User: The target is topoisomerase II from Pseudomonadota, and the binder is an antibody Fv, numbered sequentially along each chain.

Target: MNNKLPIQRIRFRLAIPAEKYLAYYQGNAKDIAVHSEDNRNVRFPASAIRQFLTHDGIFGRFEIQFDENNKLIGVSLID

Starting design: VH: QVQLVQSGAEVKKPGASVKVSCKAFGYTFTGYLIHWVRQAPGQGLEWVGWIIPDDDVTSYAQKFQGRVTMTRDTSISTAYMELSRLRSDDTAVYYCARESNLPNALDIWGQGTMVTVSS VL: DIQMTQSPSSVSASVGDRVTIACRASESIVYELNWYQQRPGKAPQLLIYAADTLQSGVPSRFSGSGSGTDFTLTINSLQPEDFATYYCQQDYFWGDTFGGGTKLEIK

Predicted starting complex, target first:
Amino acid sequence: MNNKLPIQRIRFRLAIPAEKYLAYYQGNAKDIAVHSEDNRNVRFPASAIRQFLTHDGIFGRFEIQFDENNKLIGVSLID
Amino acid sequence: QVQLVQSGAEVKKPGASVKVSCKAFGYTFTGYLIHWVRQAPGQGLEWVGWIIPDDDVTSYAQKFQGRVTMTRDTSISTAYMELSRLRSDDTAVYYCARESNLPNALDIWGQGTMVTVSS
Amino acid sequence: DIQMTQSPSSVSASVGDRVTIACRASESIVYELNWYQQRPGKAPQLLIYAADTLQSGVPSRFSGSGSGTDFTLTINSLQPEDFATYYCQQDYFWGDTFGGGTKLEIK
């Protein structure tokens, strides 16, 4: 990585009931797959969003940021 | 400055309970998970569980299920771990640690609380 | 449960040496591997996260590499303060798992 490369940002909405999130994370499904607002398929580790878990589940509009090598470098709830 | 400050050392008898506190400074307490990790004398690190302070969602290691309770008081930015039915092999230093918001690493650790269970 | 295996369990080295410590996961954790340093009598401190990224304030003589199941921590030109115990830890699967630790001792 010799040059500064742009950080990529992907936005999506989630509405995952708590029981479904736990099934993703505790089961064999270690990643969450989402369809972004700009119509891309994105996968990321379920652990990346666990801080947003409530007793109801994970809900809201999110933005993830990643580098040119598809390494996650940030996640935020945007609303 | 960002830090976690824990309550002082405890000496307990078998069968008793202990409650360790962990006060957060210099950051938004509700924005980060708190983990509890213990270390018996001369041994490695053992994960006990975590709490999400914003909604008090918890997860405990199987070994501690039924004996540990993690709580928090957001008004004073403090997390708690209570361990009941203590036995001599619960003697350890108990650490609280903050999980960063990505990557999910433990970036800030408390100083540790020695809990001694003597029979 | 996923198992994290560190090797060696201890290593003796001299100031100025290069030391490599290994950590192996029983299943792929992609790059979700962290390294911690624990000096005697002190709390652990984060050194490296996401396999290869140095935590702020960590000297550049520390580096990490690996992905999947095999990871290494390398310390170039050991300093007196580097004699400590080092732990790897995965944060990909539920129920965080630490490696058993590697004690780095002065020769």
């Amino acid at each position: 990585m010799n040059n500064k490369l742009p950080i990529q940002r992907i936005r999506f909405r989630l509405a995952i009931p708590a029981e479904k999130y736990l099934a993703y994370y505790q089961g064999n499904a270690k990643d969450i797959a989402v369809h972004s607002e700009d119509n891309r398929n994105v996968r990321f580790p379920a652990s990346a969003i666990r801080q947003f878990l409530t007793h109801d589940g994970i809900f809201g509009r999110f933005e993830i940021q990643f580098d040119e090598n598809n390494k996650l470098i940030g996640v935020s709830l945007i609303d | 400055q960002v830090q976690l400050v824990q309550s002082g050392a405890e000496v307990k008898k078998p069968g008793a309970s202990v409650k360790v506190s962990c006060k957060a400074f210099g950051y938004t307490f509700t924005g980060y998970l708190i983990h509890w990790v213990r270390q018996a004398p001369g041994q490695g690190l053992e994960w006990v569980g975590w709490i999400i302070p914003d909604d008090d969602v918890t997860s405990y290691a199987q070994k501690f299920q039924g004996r540990v309770t993690m709580t928090r008081d957001t008004s004073i930015s403090t997390a708690y771990m209570e361990l009941s039915r203590l036995r001599s092999d619960d003697t350890a230093v108990y650490y609280c640690a903050r999980e960063s918001n990505l990557p999910n690493a433990l970036d800030i650790w408390g100083q540790g609380t020695m809990v001694t269970v003597s029979s | 449960d996923i198992q994290m295996t560190q090797s060696p369990s201890s290593v003796s080295a001299s100031v100025g040496d290069r030391v490599t410590i290994a950590c192996r996961a029983s299943e792929s954790i992609v790059y979700e591997l962290n390294w911690y340093q624990q000096r005697p009598g002190k709390a652990p401190q984060l050194l490296i996260y996401a396999a290869d990224t140095l935590q702020s304030g960590v000297p550049s003589r520390f580096s990490g590499s690996g992905s999947g199941t095999d990871f290494t921590l390398t310390i170039n030109s050991l300093q007196p303060e580097d004699f400590a115990t080092y732990y790897c830890q995965q944060d990909y699967f539920w129920g965080d798992t630490f490696g058993g630790g590697t004690k780095l001792e002065i020769k």

Advisor: All structures and effects described here come from computation, not from measurement.

User: What does VL Y31L do? The tyrosine lies against target Lys71 and hydrogen-bonds to the backbone of target Leu72.

Advisor: It is predicted to weaken binding greatly, and no reliable bound structure emerges. Leucine has neither the ring nor the hydroxyl, so it probably cannot replace those contacts.

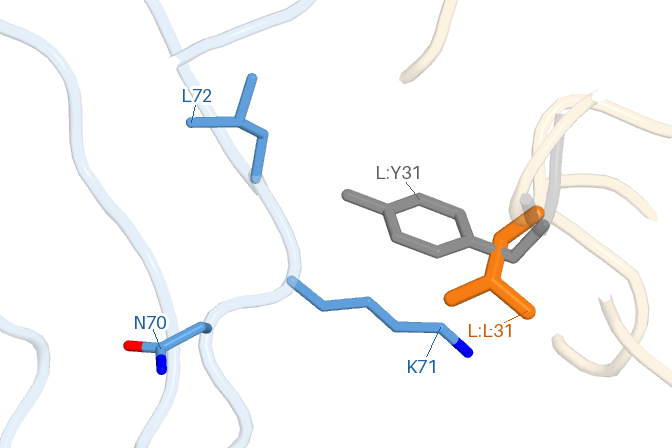
VL Y31L overlaid on the baseline pose near target Asn70, Lys71 and Leu72, with the old side chain gray, the new one orange and target residues blue. Throughout, dashed lines are the polar contacts of just the one model drawn; some don't hold up in repeat predictions, and the text doesn't count them.

User: What about VH D55H? The aspartate touches target Thr54 and hydrogen-bonds with target His55.

Advisor: This change is predicted to strengthen binding and joins the baseline. The new histidine rests against target Leu53 and Thr54, while VH Asp56 now bonds to target His55 through its own backbone. This loop may suit a largely neutral ring better than a negative charge.

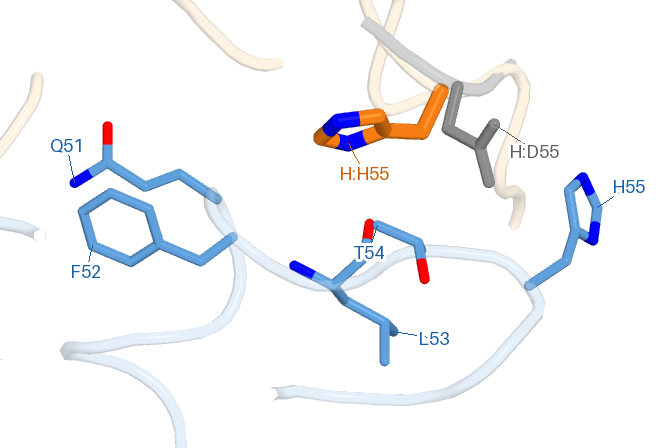
VH D55H beside target Leu53, Thr54 and His55.

User: And VH L102G + VL F93H? The leucine contacts target Ala48, Leu72, Gly74 and Val75, and the phenylalanine contacts target Lys30.

Advisor: Together they are predicted to strengthen binding, so both are kept. VL His93 hydrogen-bonds to the backbone of target Tyr25 and meets target Gln26 and Gly27. VH Gly102 makes little contact, but VH Asn104 gains a bond to the backbone of target Ser47. The new bonds may explain the gain, though neither change can be credited alone.

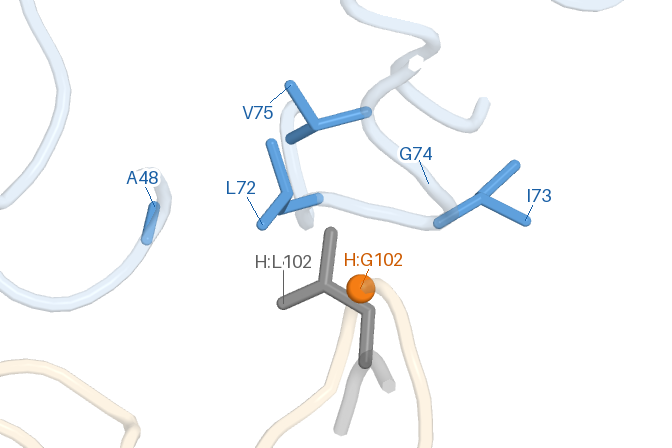
VH L102G beside target Ala48, Leu72, Gly74 and Val75.

User: VL Tyr92 hydrogen-bonds to target Asp31, touches target Pro45 and bonds through its backbone to target Ser47. How does VL Y92A fare?

Advisor: Binding is predicted to weaken. Alanine only grazes target Ser47. VL Trp94 picks up target Leu22, but that apparently does not repay the lost ring and hydroxyl.

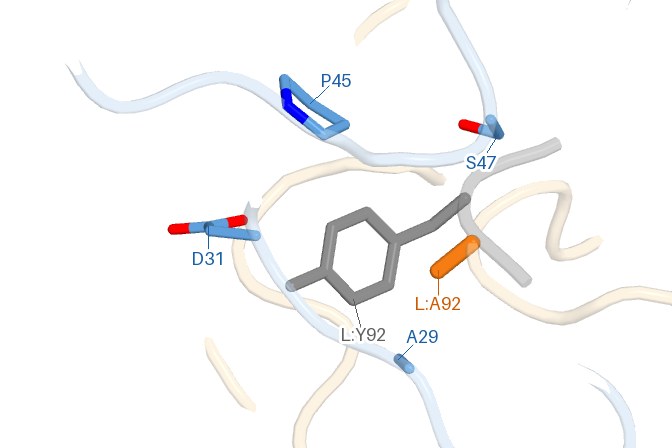
VL Y92A beside target Asp31, Pro45 and Ser47.

User: What happens with VL D96W? The aspartate forms a salt bridge with target Arg50.

Advisor: It is predicted to weaken binding sharply. Tryptophan scarcely reaches target Tyr25 and Arg50, and VH Ile52, Asn101 and Asn104 each lose a contact. The missing charge pair is a likely cause, and the added bulk may unsettle neighbouring loops.

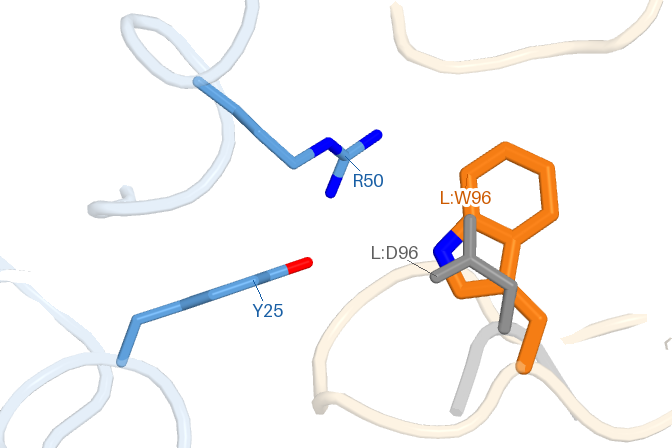
VL D96W beside target Tyr25 and Arg50.

User: VH Val57 sits against target Leu53, Thr54 and His55. What does VH V57G do?

Advisor: The prediction is much weaker binding. Glycine holds no lasting contact, VH Ile52 leaves target Leu53, and VH His55 and Asp56 lose their backbone bonds to target His55. Valine's branched side chain probably both fills space and steadies CDR-H2.

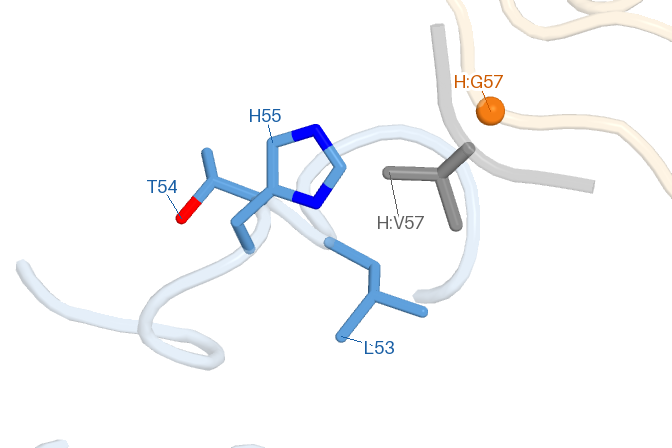
VH V57G beside target Leu53, Thr54 and His55.

User: How about VH W50Y? The tryptophan lies against target Tyr25 and Arg50 and hydrogen-bonds to the former.

Advisor: This is predicted to weaken binding. The tyrosine keeps target Arg50 but loses target Tyr25, and VH Ile52 slips off target Leu53. The larger indole seems better able to span both partners.

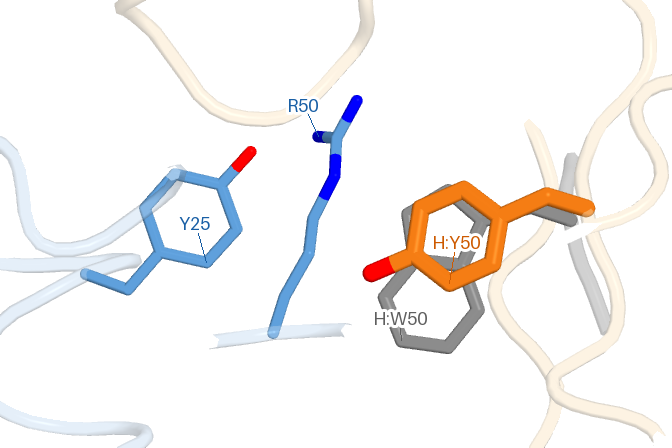
VH W50Y beside target Tyr25 and Arg50.

User: What of VH V57A + VL D96W? These replace the valine on target Leu53 to His55 and the aspartate paired with target Arg50.

Advisor: The pair is predicted to weaken binding severely, with no dependable pose to inspect. VL D96W is very costly by itself, so the alanine's share is unknown.

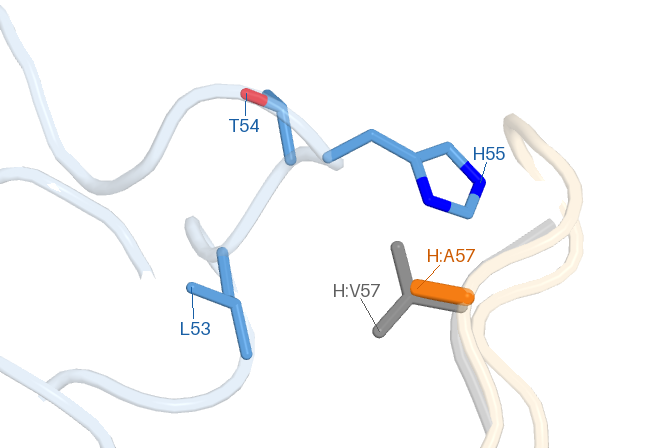
VH V57A overlaid on the baseline pose near target Leu53, Thr54 and His55.

User: And VL H93L? The histidine bonds to the backbone of target Tyr25 and touches target Gln26 and Gly27.

Advisor: Predicted binding weakens. Leucine turns to target Lys30, as the original phenylalanine does. Neither side chain can hydrogen-bond, which suggests that this position benefits from a polar partner for the target backbone.

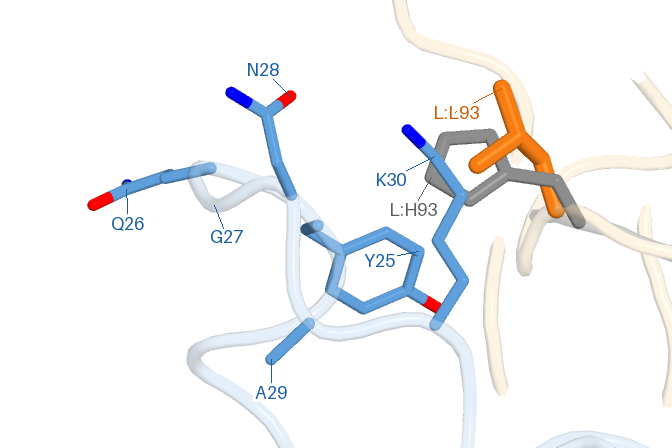
VL H93L beside target Tyr25, Gln26, Gly27 and Lys30.

User: What about VH I52N + VL Y92F? The isoleucine contacts target Gln51 and Leu53, and the tyrosine engages target Asp31, Pro45 and Ser47.

Advisor: This variant is predicted to weaken binding greatly. VH Asn52 bonds to the backbones of target Gln51 and Leu53, while VH Asp56 loses its bond to target His55. VL Phe92 lies against target Lys30 and Pro45 but cannot bond to target Asp31. The missing hydroxyl may matter, but this variant cannot separate the two changes.

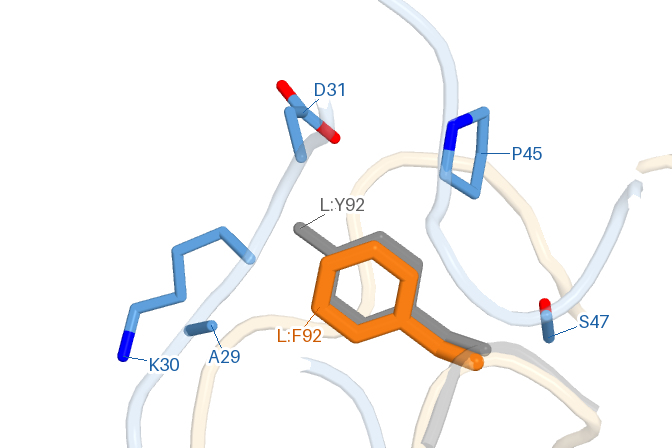
VL Y92F beside target Lys30, Asp31, Pro45 and Ser47.

User: How does VH I52W fare, replacing that same isoleucine on target Gln51 and Leu53?

Advisor: Binding is expected to weaken sharply, and the complex cannot be placed with confidence. Tryptophan may simply be too large here.

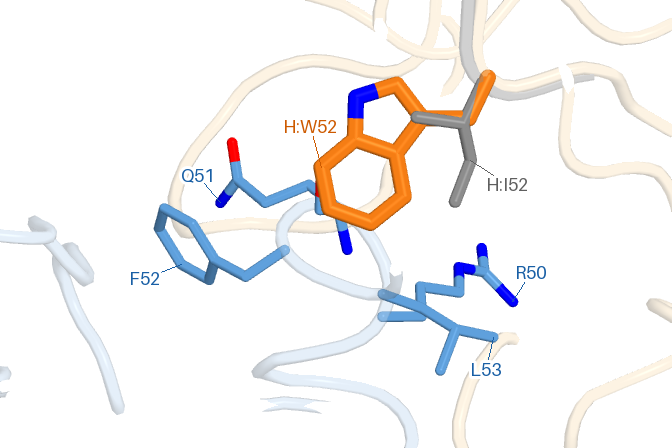
VH I52W overlaid on the baseline pose near target Arg50, Gln51 and Leu53.

User: VH Asp56 bonds through its backbone to target His55. What does VH D56G do?

Advisor: It is predicted to strengthen binding and enters the baseline. Glycine only brushes target His55. Elsewhere, VL Ile2 gains contact with target Lys30, and VH Asn101 loses its packing against target Gln51. These contacts do not explain the gain, though shedding a charge or freeing the turn might.

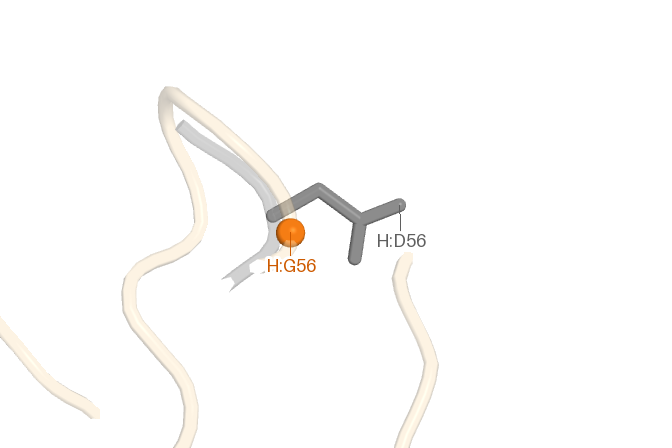
VH D56G, with no target residue close enough to be drawn.

User: And VH S59R? The serine makes only faint contact with target Tyr25 and Gln26.

Advisor: A large weakening of binding is predicted. Arginine reaches target Leu22, but VH Asn104 comes off target Arg50, VL Ile2 leaves target Lys30, and VL Tyr92 loses its bond to target Ser47. The long, charged side chain may shift the wider interface.

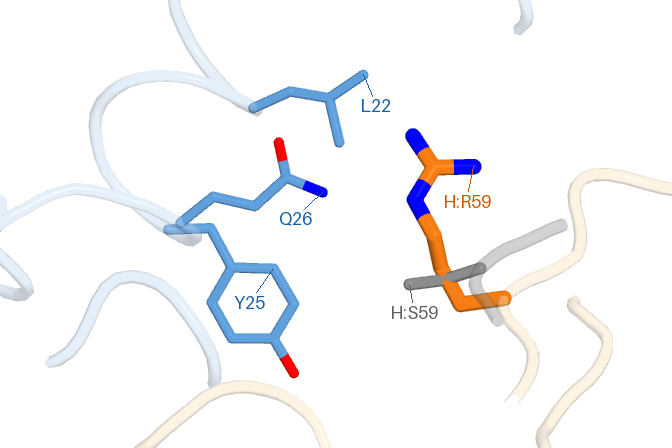
VH S59R beside target Leu22, Tyr25 and Gln26.

User: What happens with VL Y31D? The tyrosine rests on target Lys71 and Leu72 and bonds to the latter's backbone.

Advisor: It is predicted to weaken binding severely. Aspartate forms a salt bridge with target Lys71, but the tyrosine's contacts disappear and VH Trp50 loses target Tyr25. Taken with VL Y31L, this suggests that neither charge nor hydrophobicity alone replaces a ring tipped with a hydroxyl.

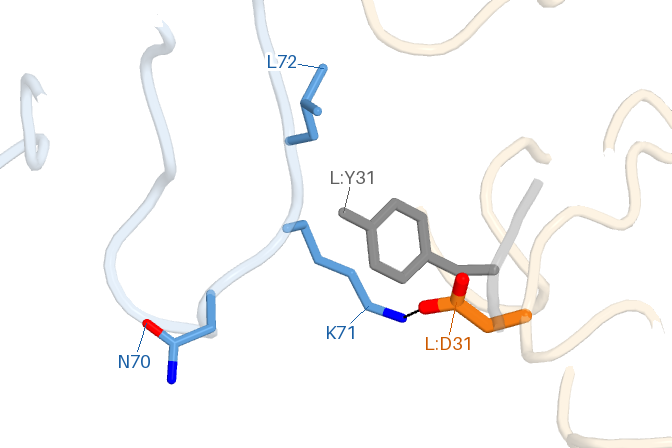
VL Y31D beside target Asn70, Lys71 and Leu72.

User: What about VH I52N alone, at the contact with target Gln51 and Leu53?

Advisor: Predicted binding is essentially unchanged, and the baseline keeps isoleucine. Asparagine bonds to the backbone of target Gln51, perhaps offsetting the lost packing. That points to VL Y92F, or the combination, as the problem in the earlier pair, although the baseline now also carries VH D56G.

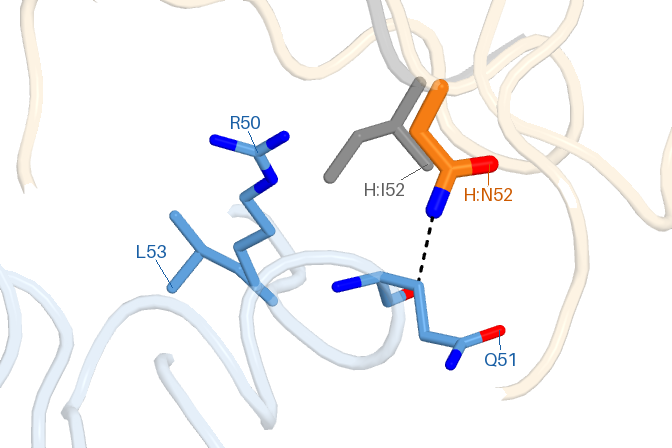
VH I52N beside target Arg50, Gln51 and Leu53.

User: VL Trp94 lies against target Tyr25 and Gln26. How does VL W94L fare?

Advisor: The change is predicted to weaken binding greatly. Leucine touches the same residues, but VH Asn104, VL Ile2 and VL Tyr92 each lose a contact. The broad indole probably covers this patch more fully and helps position CDR-L3.

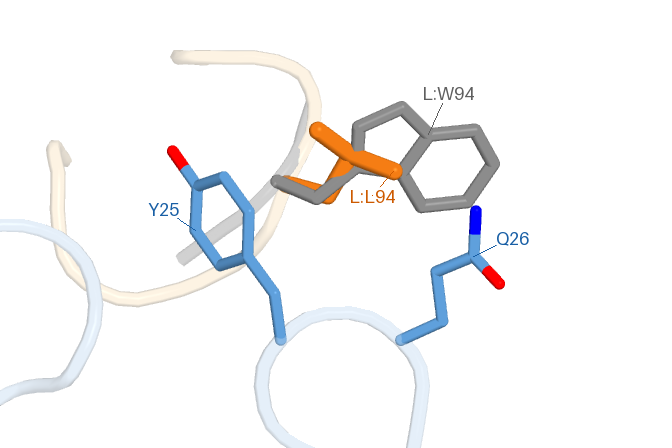
VL W94L beside target Tyr25 and Gln26.

User: Which design is best overall?

Advisor: The one carrying VH D55H + VH D56G + VH L102G + VL F93H. It is predicted to bind far more strongly than the start, with a confidently modelled interface.

Final design: VH: QVQLVQSGAEVKKPGASVKVSCKAFGYTFTGYLIHWVRQAPGQGLEWVGWIIPDHGVTSYAQKFQGRVTMTRDTSISTAYMELSRLRSDDTAVYYCARESNGPNALDIWGQGTMVTVSS VL: DIQMTQSPSSVSASVGDRVTIACRASESIVYELNWYQQRPGKAPQLLIYAADTLQSGVPSRFSGSGSGTDFTLTINSLQPEDFATYYCQQDYHWGDTFGGGTKLEIK

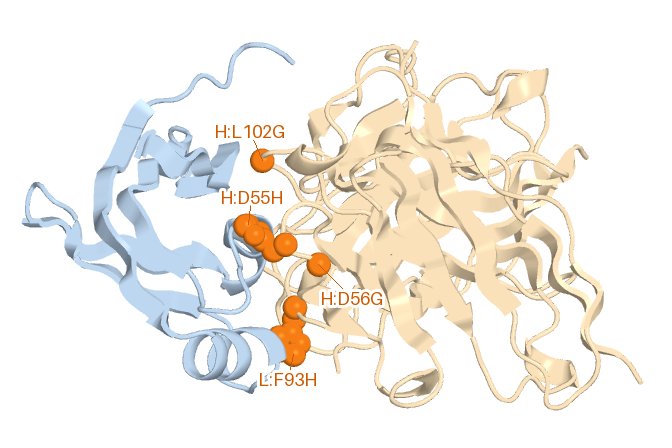
The whole final complex, with the target pale blue, the binder pale orange and side chains that differ from the start as orange spheres.

User: What does this target want from a binder?

Advisor: The predictions favor large aromatic side chains, several of which also hydrogen-bond: VL Tyr31 at target Lys71 and Leu72, VL Tyr92 at target Asp31 and Pro45, and VH Trp50 and VL Trp94 around target Tyr25. They also favor histidine at VL 93, facing the target backbone, and aspartate at VL 96, which joins VH Glu99 in pairing with target Arg50.

Along target Leu53 to His55, they favor VH His55, Gly56 and Val57, with a medium-sized isoleucine or asparagine at VH 52. Glycine at VH 102 is supported only alongside VL His93.

They argue against aspartate at VH 55 or 56, tryptophan at VH 52 or VL 96, arginine at VH 59, glycine at VH 57, and shrinking those tyrosines and tryptophans, even in exchange for a new salt bridge.